A nanobody against inosine-5'-monophosphate dehydrogenase

The surface this nanobody covers on inosine-5'-monophosphate dehydrogenase is a stretch of helix and loop, where acidic side chains lie beside small hydrophobic patches. The structures and binding outcomes described here all come from computed predictions, not from measurement.

Target sequence: MLIHQILKDKDLEGVATVKPGSKVADAAQLLSDKKIGAVIVSNDGVHPAGILSERDIVSELGKVGTGCLDQPVDDLMTEKLITCAPGDRAIQVLQTMTEGRFRHMPVMEGDEMVGLVSIGDVVKARLEELSQQADALKNMIMGY

Starting nanobody, numbered sequentially along the chain: EVQLVESGGGLVQAGGSLRLSCVASGILSIRDKMAWYRQPPGNERDWVATIREDDPHYADSVKGRFTVSRDNAKNTLYLQMNSLEPEDTATYYCWDWDNVIWGQGTLVTVSS

A model of the two together, with the target as the first chain:
Amino acid sequence: MLIHQILKDKDLEGVATVKPGSKVADAAQLLSDKKIGAVIVSNDGVHPAGILSERDIVSELGKVGTGCLDQPVDDLMTEKLITCAPGDRAIQVLQTMTEGRFRHMPVMEGDEMVGLVSIGDVVKARLEELSQQADALKNMIMGY
Amino acid sequence: EVQLVESGGGLVQAGGSLRLSCVASGILSIRDKMAWYRQPPGNERDWVATIREDDPHYADSVKGRFTVSRDNAKNTLYLQMNSLEPEDTATYYCWDWDNVIWGQGTLVTVSS
Repeated sequence: MLIHQILKDKDLEGVATVKPGSKVADAAQLLSDKKIGAVIVSNDGVHPAGILSERDIVSELGKVGTGCLDQPVDDLMTEKLITCAPGDRAIQVLQTMTEGRFRHMPVMEGDEMVGLVSIGDVVKARLEELSQQADALKNMIMGY
Repeated sequence: EVQLVESGGGLVQAGGSLRLSCVASGILSIRDKMAWYRQPPGNERDWVATIREDDPHYADSVKGRFTVSRDNAKNTLYLQMNSLEPEDTATYYCWDWDNVIWGQGTLVTVSS
């Protein structure tokens, strides 16, 4: 299964973004409203400056308290992004996330972001793939 | 031992100025990403200012009045506070993201 297949099966609303300088509170609201685990920080929606997750916000809240909600997302975001391509295999992307202990990867086509995949997206797609393979094998055994 | 020590607090009248210092000791370096927070009496800790690679960001309530800076040679972070208002009364803390440590705080009291 390839990453572009996962993107096609996801909601077509595109990648949730906030602009640099946006307050952490605004990012938290967007995460809650969209029921998503991360947003991309970007001026134009296609060139990521960073990623900010629910875990990042909760971690900062635990360290400094609610004052972090007034800070710009630039202060909390991860700037060194690990990315994947539409043609990458889901199992390799899952391995990269697991080894690097991160849960989201921007999907890049050249220098432009075309999507965002979560570890949940990749796991769901892999489980569906294995289920379909198992069903196909059952049908072969039964003479269909 | 690694420490951050704030100083420069005190009592000042509204409209006055103070300069806070945060000195890092031990192997601690304040060259990268540092911040000032403040805790008003009876309230939670609020963000004041961040500096990273000489790029400062400020809370809206202090923008134009406060300036964050650092002196790498002295391993010291500064907060210049001008046009002080009674609402600026708080204990001021410096914060080091990399080492995840707070200073002990310095009290600023602004009287009307």

The nanobody's framework supplies much of the starting interface. Its Tyr37, Trp47 and Trp102 lie against the target between Val64 and Pro72, Glu44 hydrogen-bonds to the target's Thr66, and Asp60 pairs with the target's Lys23. Among the binding loops, Lys33 in CDR1 and Thr50, Arg52 and His57 in CDR2 gather around the target's Asp74 and Asp75, while Trp95, Trp97 and Val100 in CDR3 face its Glu60, Lys63 and Val64. Every substitution is made in the nanobody, and each design is built on and compared with the best so far, the incumbent.

Changing threonine 50 to proline and valine 100 to glutamate is predicted to diminish binding sharply. In the incumbent, Thr50 hydrogen-bonds to the target's Asp75 and Val100 rests on its Lys63. Proline cannot donate that bond, and although glutamate might complement a lysine, no reliable pose emerges.

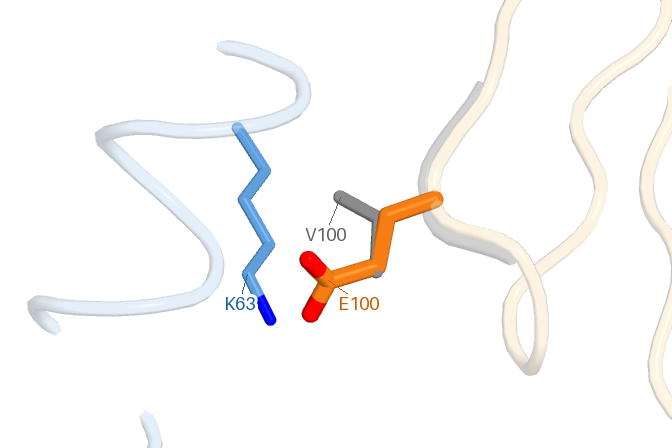
Valine 100 to glutamate near the target's Lys63, laid onto the earlier pose, with the old side chain gray, the new one orange and target residues blue. Each close-up shows one of several predicted models, with close polar atoms joined by dashes; some don't hold up in repeat predictions, and the text doesn't count them.

With threonine 50 to arginine and histidine 57 to leucine, the prediction is greatly diminished binding. Both original residues hydrogen-bond to the target's Asp75, and His57 also leans on its Pro72. The new placement is uncertain, but leucine has no polar group and arginine may be too long for the site.

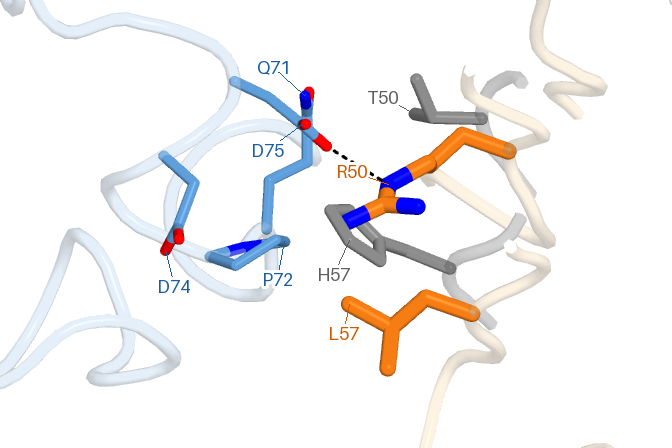
Threonine 50 to arginine and histidine 57 to leucine, with the target's Gln71, Pro72, Asp74 and Asp75.

Threonine 50 to histidine, paired with arginine 52 to tyrosine, is predicted to diminish binding. Arg52 normally bonds to the backbone of the target's Asp74 and forms a salt bridge with its Glu79. Tyrosine lacks that charge, histidine crowds a ring into threonine's place by Asp75, and the model finds no convincing pose.

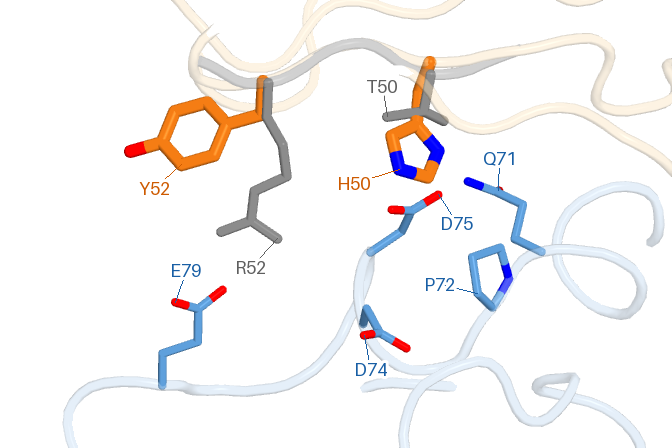
Threonine 50 to histidine and arginine 52 to tyrosine on the earlier pose, near the target's Asp74, Asp75 and Glu79.

Substituting histidine 57 to tyrosine and tryptophan 95 to glutamine is predicted to diminish binding severely. Trp95 spreads its broad ring over the target's Lys63 and Val64, a cover that glutamine probably cannot supply. Tyrosine would also shift the polar group offered to Asp75. The complex is too uncertain to show either effect.

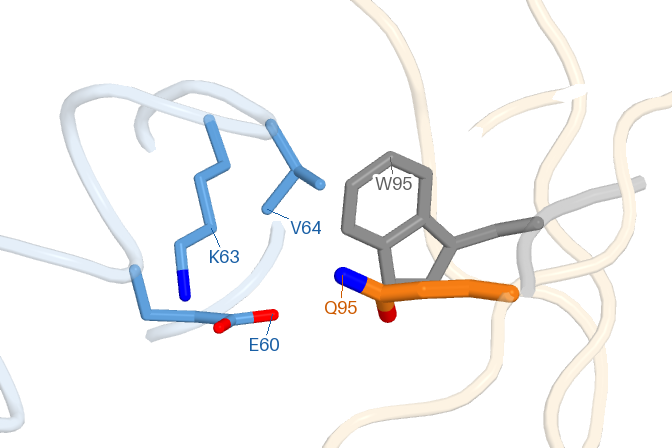
Tryptophan 95 to glutamine, with the target's Glu60, Lys63 and Val64.

The design carrying threonine 50 to lysine and tryptophan 97 to methionine has a large predicted loss of binding. Methionine cannot reproduce the hydrogen bond from Trp97 to the target's Glu60. Lysine suits the target's Asp75 in charge but perhaps not in length, and no dependable pose results.

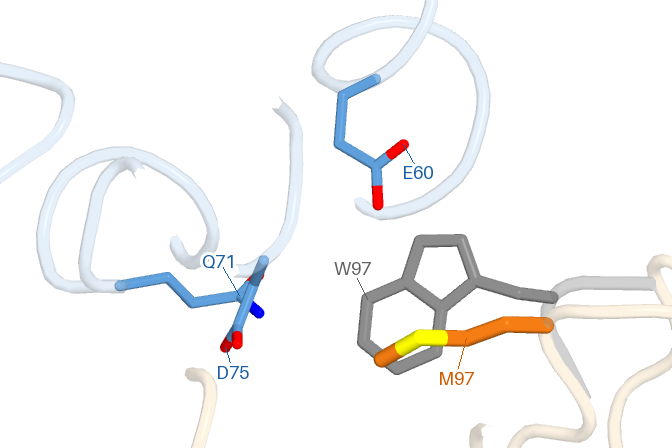
Tryptophan 97 to methionine on the earlier pose, near the target's Glu60, Gln71 and Asp75.

Lysine 33 to tyrosine with arginine 52 to threonine is predicted to diminish binding greatly. Lys33 lies against the target's Asp75 and bonds to its backbone, while Arg52 reaches Asp74 and Glu79. Removing two positive charges beside this acidic patch may explain why the nanobody has no clear placement.

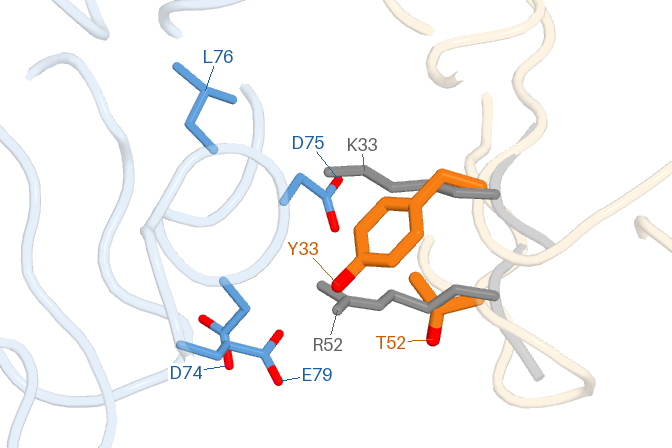
Lysine 33 to tyrosine and arginine 52 to threonine on the earlier pose, by the target's Asp74, Asp75 and Glu79.

For arginine 52 to lysine and valine 100 to phenylalanine, predicted binding is much diminished. Lysine keeps the charge that faces the target's Glu79, and phenylalanine keeps a hydrophobic group by its Lys63. Shape may be at fault, but without a trustworthy pose the contacts offer no explanation.

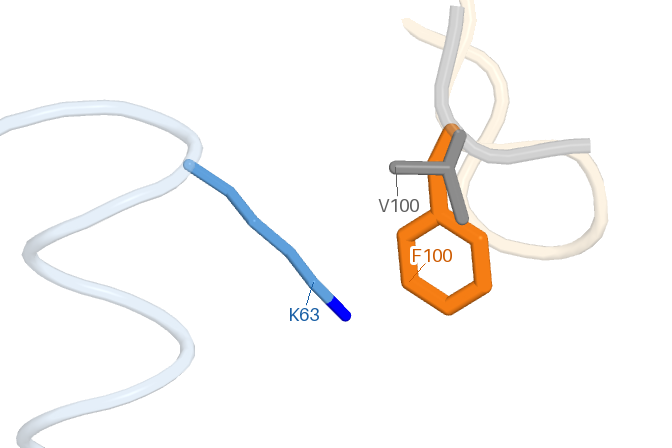
Valine 100 to phenylalanine on the earlier pose, beside the target's Lys63.

Changing lysine 33 to asparagine and threonine 50 to asparagine leaves predicted binding about the same. The nanobody, however, sits differently. Both original residues hold the target's Asp75, whereas Asn33 has no lasting partner and Asn50 only grazes the target's Met140. This says little about how well asparagine suits the original site, and the starting design remains the incumbent.

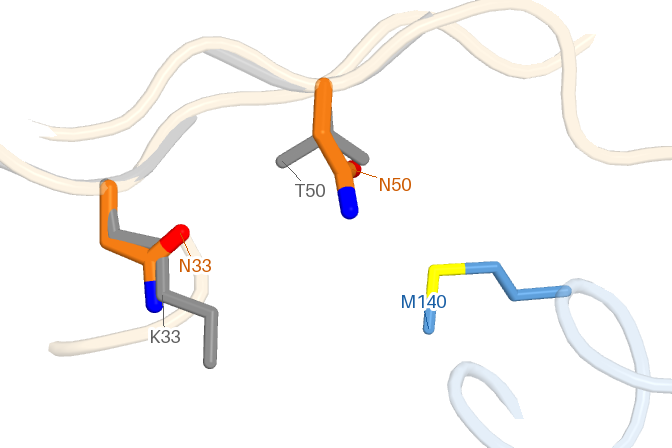
Lysine 33 to asparagine and threonine 50 to asparagine, with the old binder laid onto the new pose near the target's Met140.

Threonine 50 to isoleucine and histidine 57 to tyrosine together are predicted to diminish binding steeply. Isoleucine retains threonine's branching but lacks the hydroxyl that bonds to the target's Asp75, and tyrosine alters a second partner of that carboxylate. No reliable pose is found.

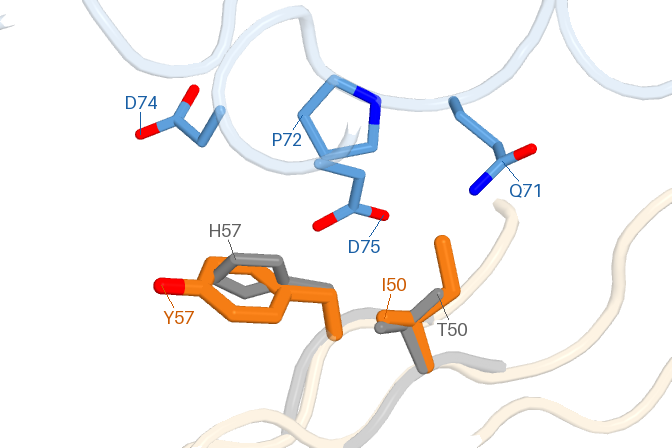
Threonine 50 to isoleucine and histidine 57 to tyrosine on the earlier pose, with the target's Gln71, Pro72 and Asp75.

Tryptophan 97 to lysine, with valine 100 to aspartate, is predicted to boost binding greatly. Where Trp97 offers a hydrogen bond to the target's Glu60, Lys97 packs against it, forms a salt bridge and also bonds to the backbone of Asp75. The nanobody's Trp95 gains contact with Glu60 too. Asp100 rests on the target's Lys63 much as valine does. The new charge pair is a plausible cause, though the two substitutions are not tested apart. Both carry forward in the new incumbent.

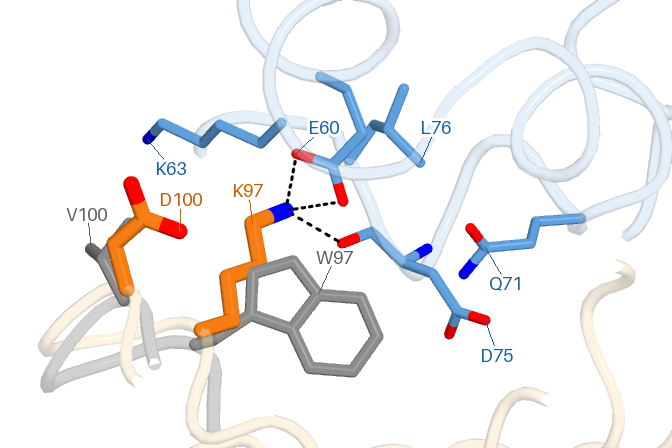
Tryptophan 97 to lysine and valine 100 to aspartate, with the target's Glu60, Lys63 and Asp75.

Arginine 52 to histidine, with lysine 97 to arginine, is predicted to boost binding. His52 gives up arginine's contacts with the target's Asp74 and Glu79. Arg97 keeps the packing and salt bridge at Glu60 but not the bond to Asp75, and Trp95 no longer touches Glu60. These losses do not explain the gain, although arginine's flat, charged tip generally pairs well with a carboxylate. This design becomes the incumbent, and its Thr50 bonds to the target's Gln71 as well as Asp75.

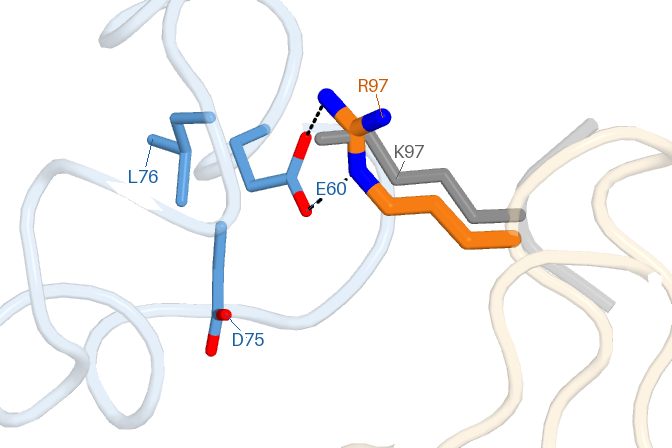
Lysine 97 to arginine, with the target's Glu60, Asp75 and Leu76.

A design with threonine 50 to lysine and tryptophan 95 to lysine is predicted to diminish binding drastically. Flexible, charged chains replace both the compact partner of the target's Gln71 and Asp75 and the ring covering its Lys63 and Val64. Lys95 could also repel Lys63, though the pose is unresolved.

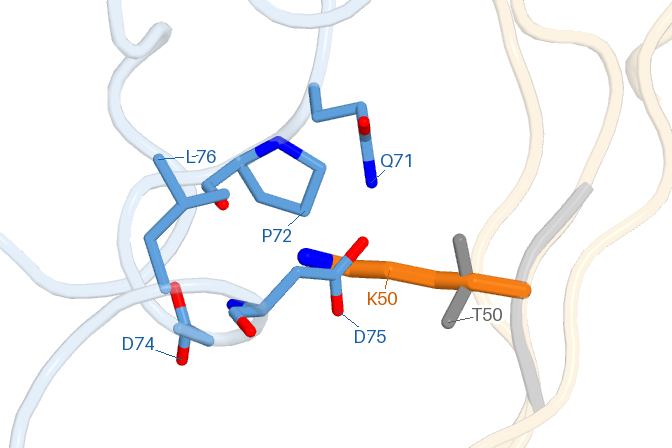
Threonine 50 to lysine on the earlier pose, near the target's Gln71, Pro72 and Asp75.

Lysine 33 to glutamine and aspartate 100 to asparagine make little difference to predicted binding. Gln33 preserves the hydrogen bond to the backbone of the target's Asp75, and Asn100 still lies against its Lys63. Neither contact seems to need a charge here. The incumbent stays.

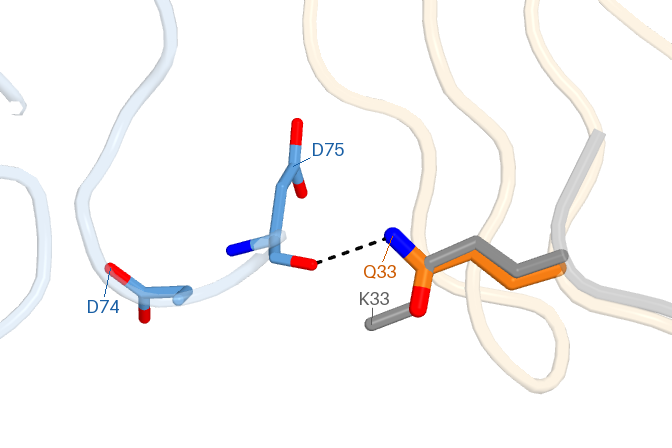
Lysine 33 to glutamine, with the target's Asp74 and Asp75.

When threonine 50 to tyrosine accompanies arginine 97 to threonine, predicted binding is heavily diminished. Threonine at 97 cannot form the salt bridge with the target's Glu60, and tyrosine at 50 probably holds its hydroxyl too far out for Gln71 and Asp75. The model yields no secure placement.

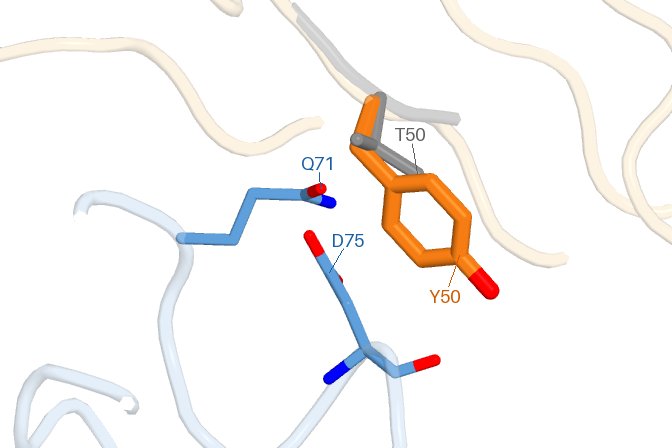
Threonine 50 to tyrosine on the earlier pose, beside the target's Gln71 and Asp75.

Combining tryptophan 95 to tyrosine with arginine 97 to tyrosine is predicted to diminish binding greatly. The smaller ring of Tyr95 keeps the target's Val64 but loses its Lys63. Tyr97 packs against Glu60 and gains a hydrogen bond to Gln71, which apparently cannot make up for the missing salt bridge and reduced cover.

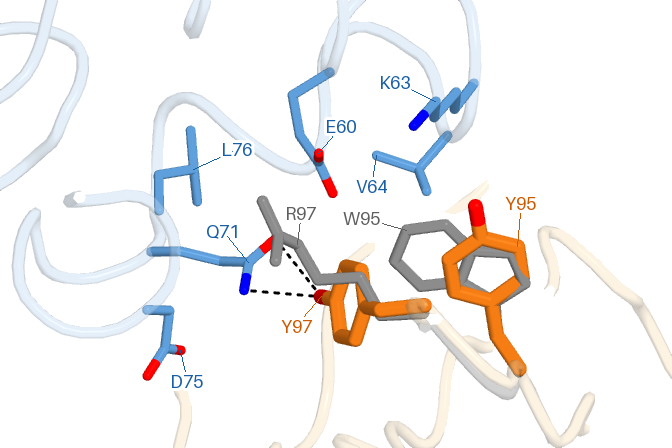
Tryptophan 95 to tyrosine and arginine 97 to tyrosine, with the target's Glu60, Lys63, Val64 and Gln71.

Threonine 50 to valine with arginine 97 to glycine brings a steep predicted fall in binding. Valine matches threonine in shape but cannot bond to the target's Gln71 or Asp75, and glycine leaves no side chain for its Glu60. With both polar anchors removed, no credible pose forms.

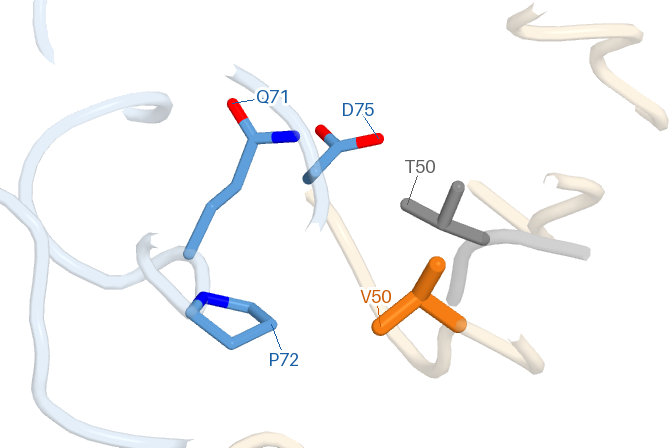
Threonine 50 to valine, with the target's Gln71, Pro72 and Asp75.

Histidine 57 to tryptophan, with aspartate 100 to glycine, is predicted to diminish binding strongly. Trp57 keeps the target's Pro72 and reaches its Gly21 but loses the hydrogen bond to Asp75, while Gly100 lets go of Lys63. The nanobody's Thr50 also loses its bond to Gln71. Lys33 gains contacts with the target's Asp74, Asp75 and Glu79, seemingly without offsetting these losses.

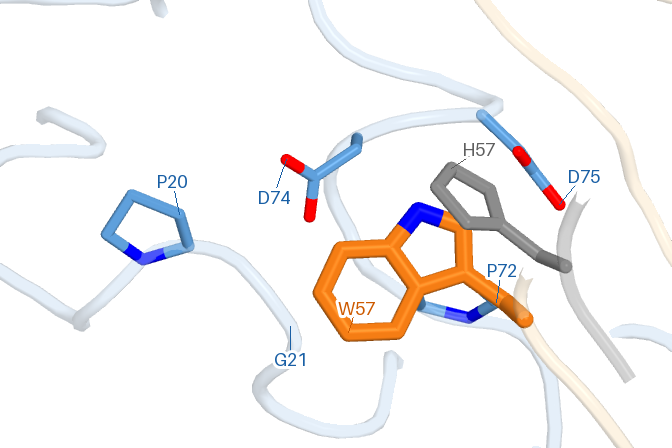
Histidine 57 to tryptophan, with the target's Gly21, Pro72 and Asp75.

The best design overall carries arginine 52 to histidine, tryptophan 97 to arginine and valine 100 to aspartate. It is predicted to bind far better than the starting nanobody, with moderate confidence in the modelled interface.

Its sequence: EVQLVESGGGLVQAGGSLRLSCVASGILSIRDKMAWYRQPPGNERDWVATIHEDDPHYADSVKGRFTVSRDNAKNTLYLQMNSLEPEDTATYYCWDRDNDIWGQGTLVTVSS

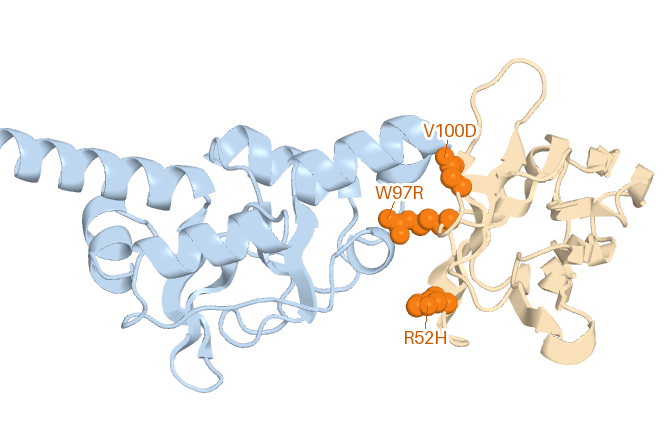
The whole final complex, with the target pale blue, the nanobody pale orange and side chains that differ from the start as orange spheres.

Against this target, the predictions favor a long, positive side chain at nanobody position 97, arginine or lysine, to pair with the target's Glu60. They favor keeping Thr50 and His57 as hydrogen-bond partners for the target's Asp75, and Trp95 as a broad cover for its Lys63 and Val64. The untested framework residues Tyr37, Glu44, Trp47, Asp60 and Trp102 carry the rest of the interface. Position 33 accepts lysine or glutamine as a donor to the target's backbone, position 100 accepts aspartate or asparagine against Lys63, and position 52 need not touch the target. The changes to avoid are replacing Thr50 or His57, shrinking Trp95, removing the charge at 97, and putting glycine or a larger side chain at 100, although each is inferred from substitutions made in pairs.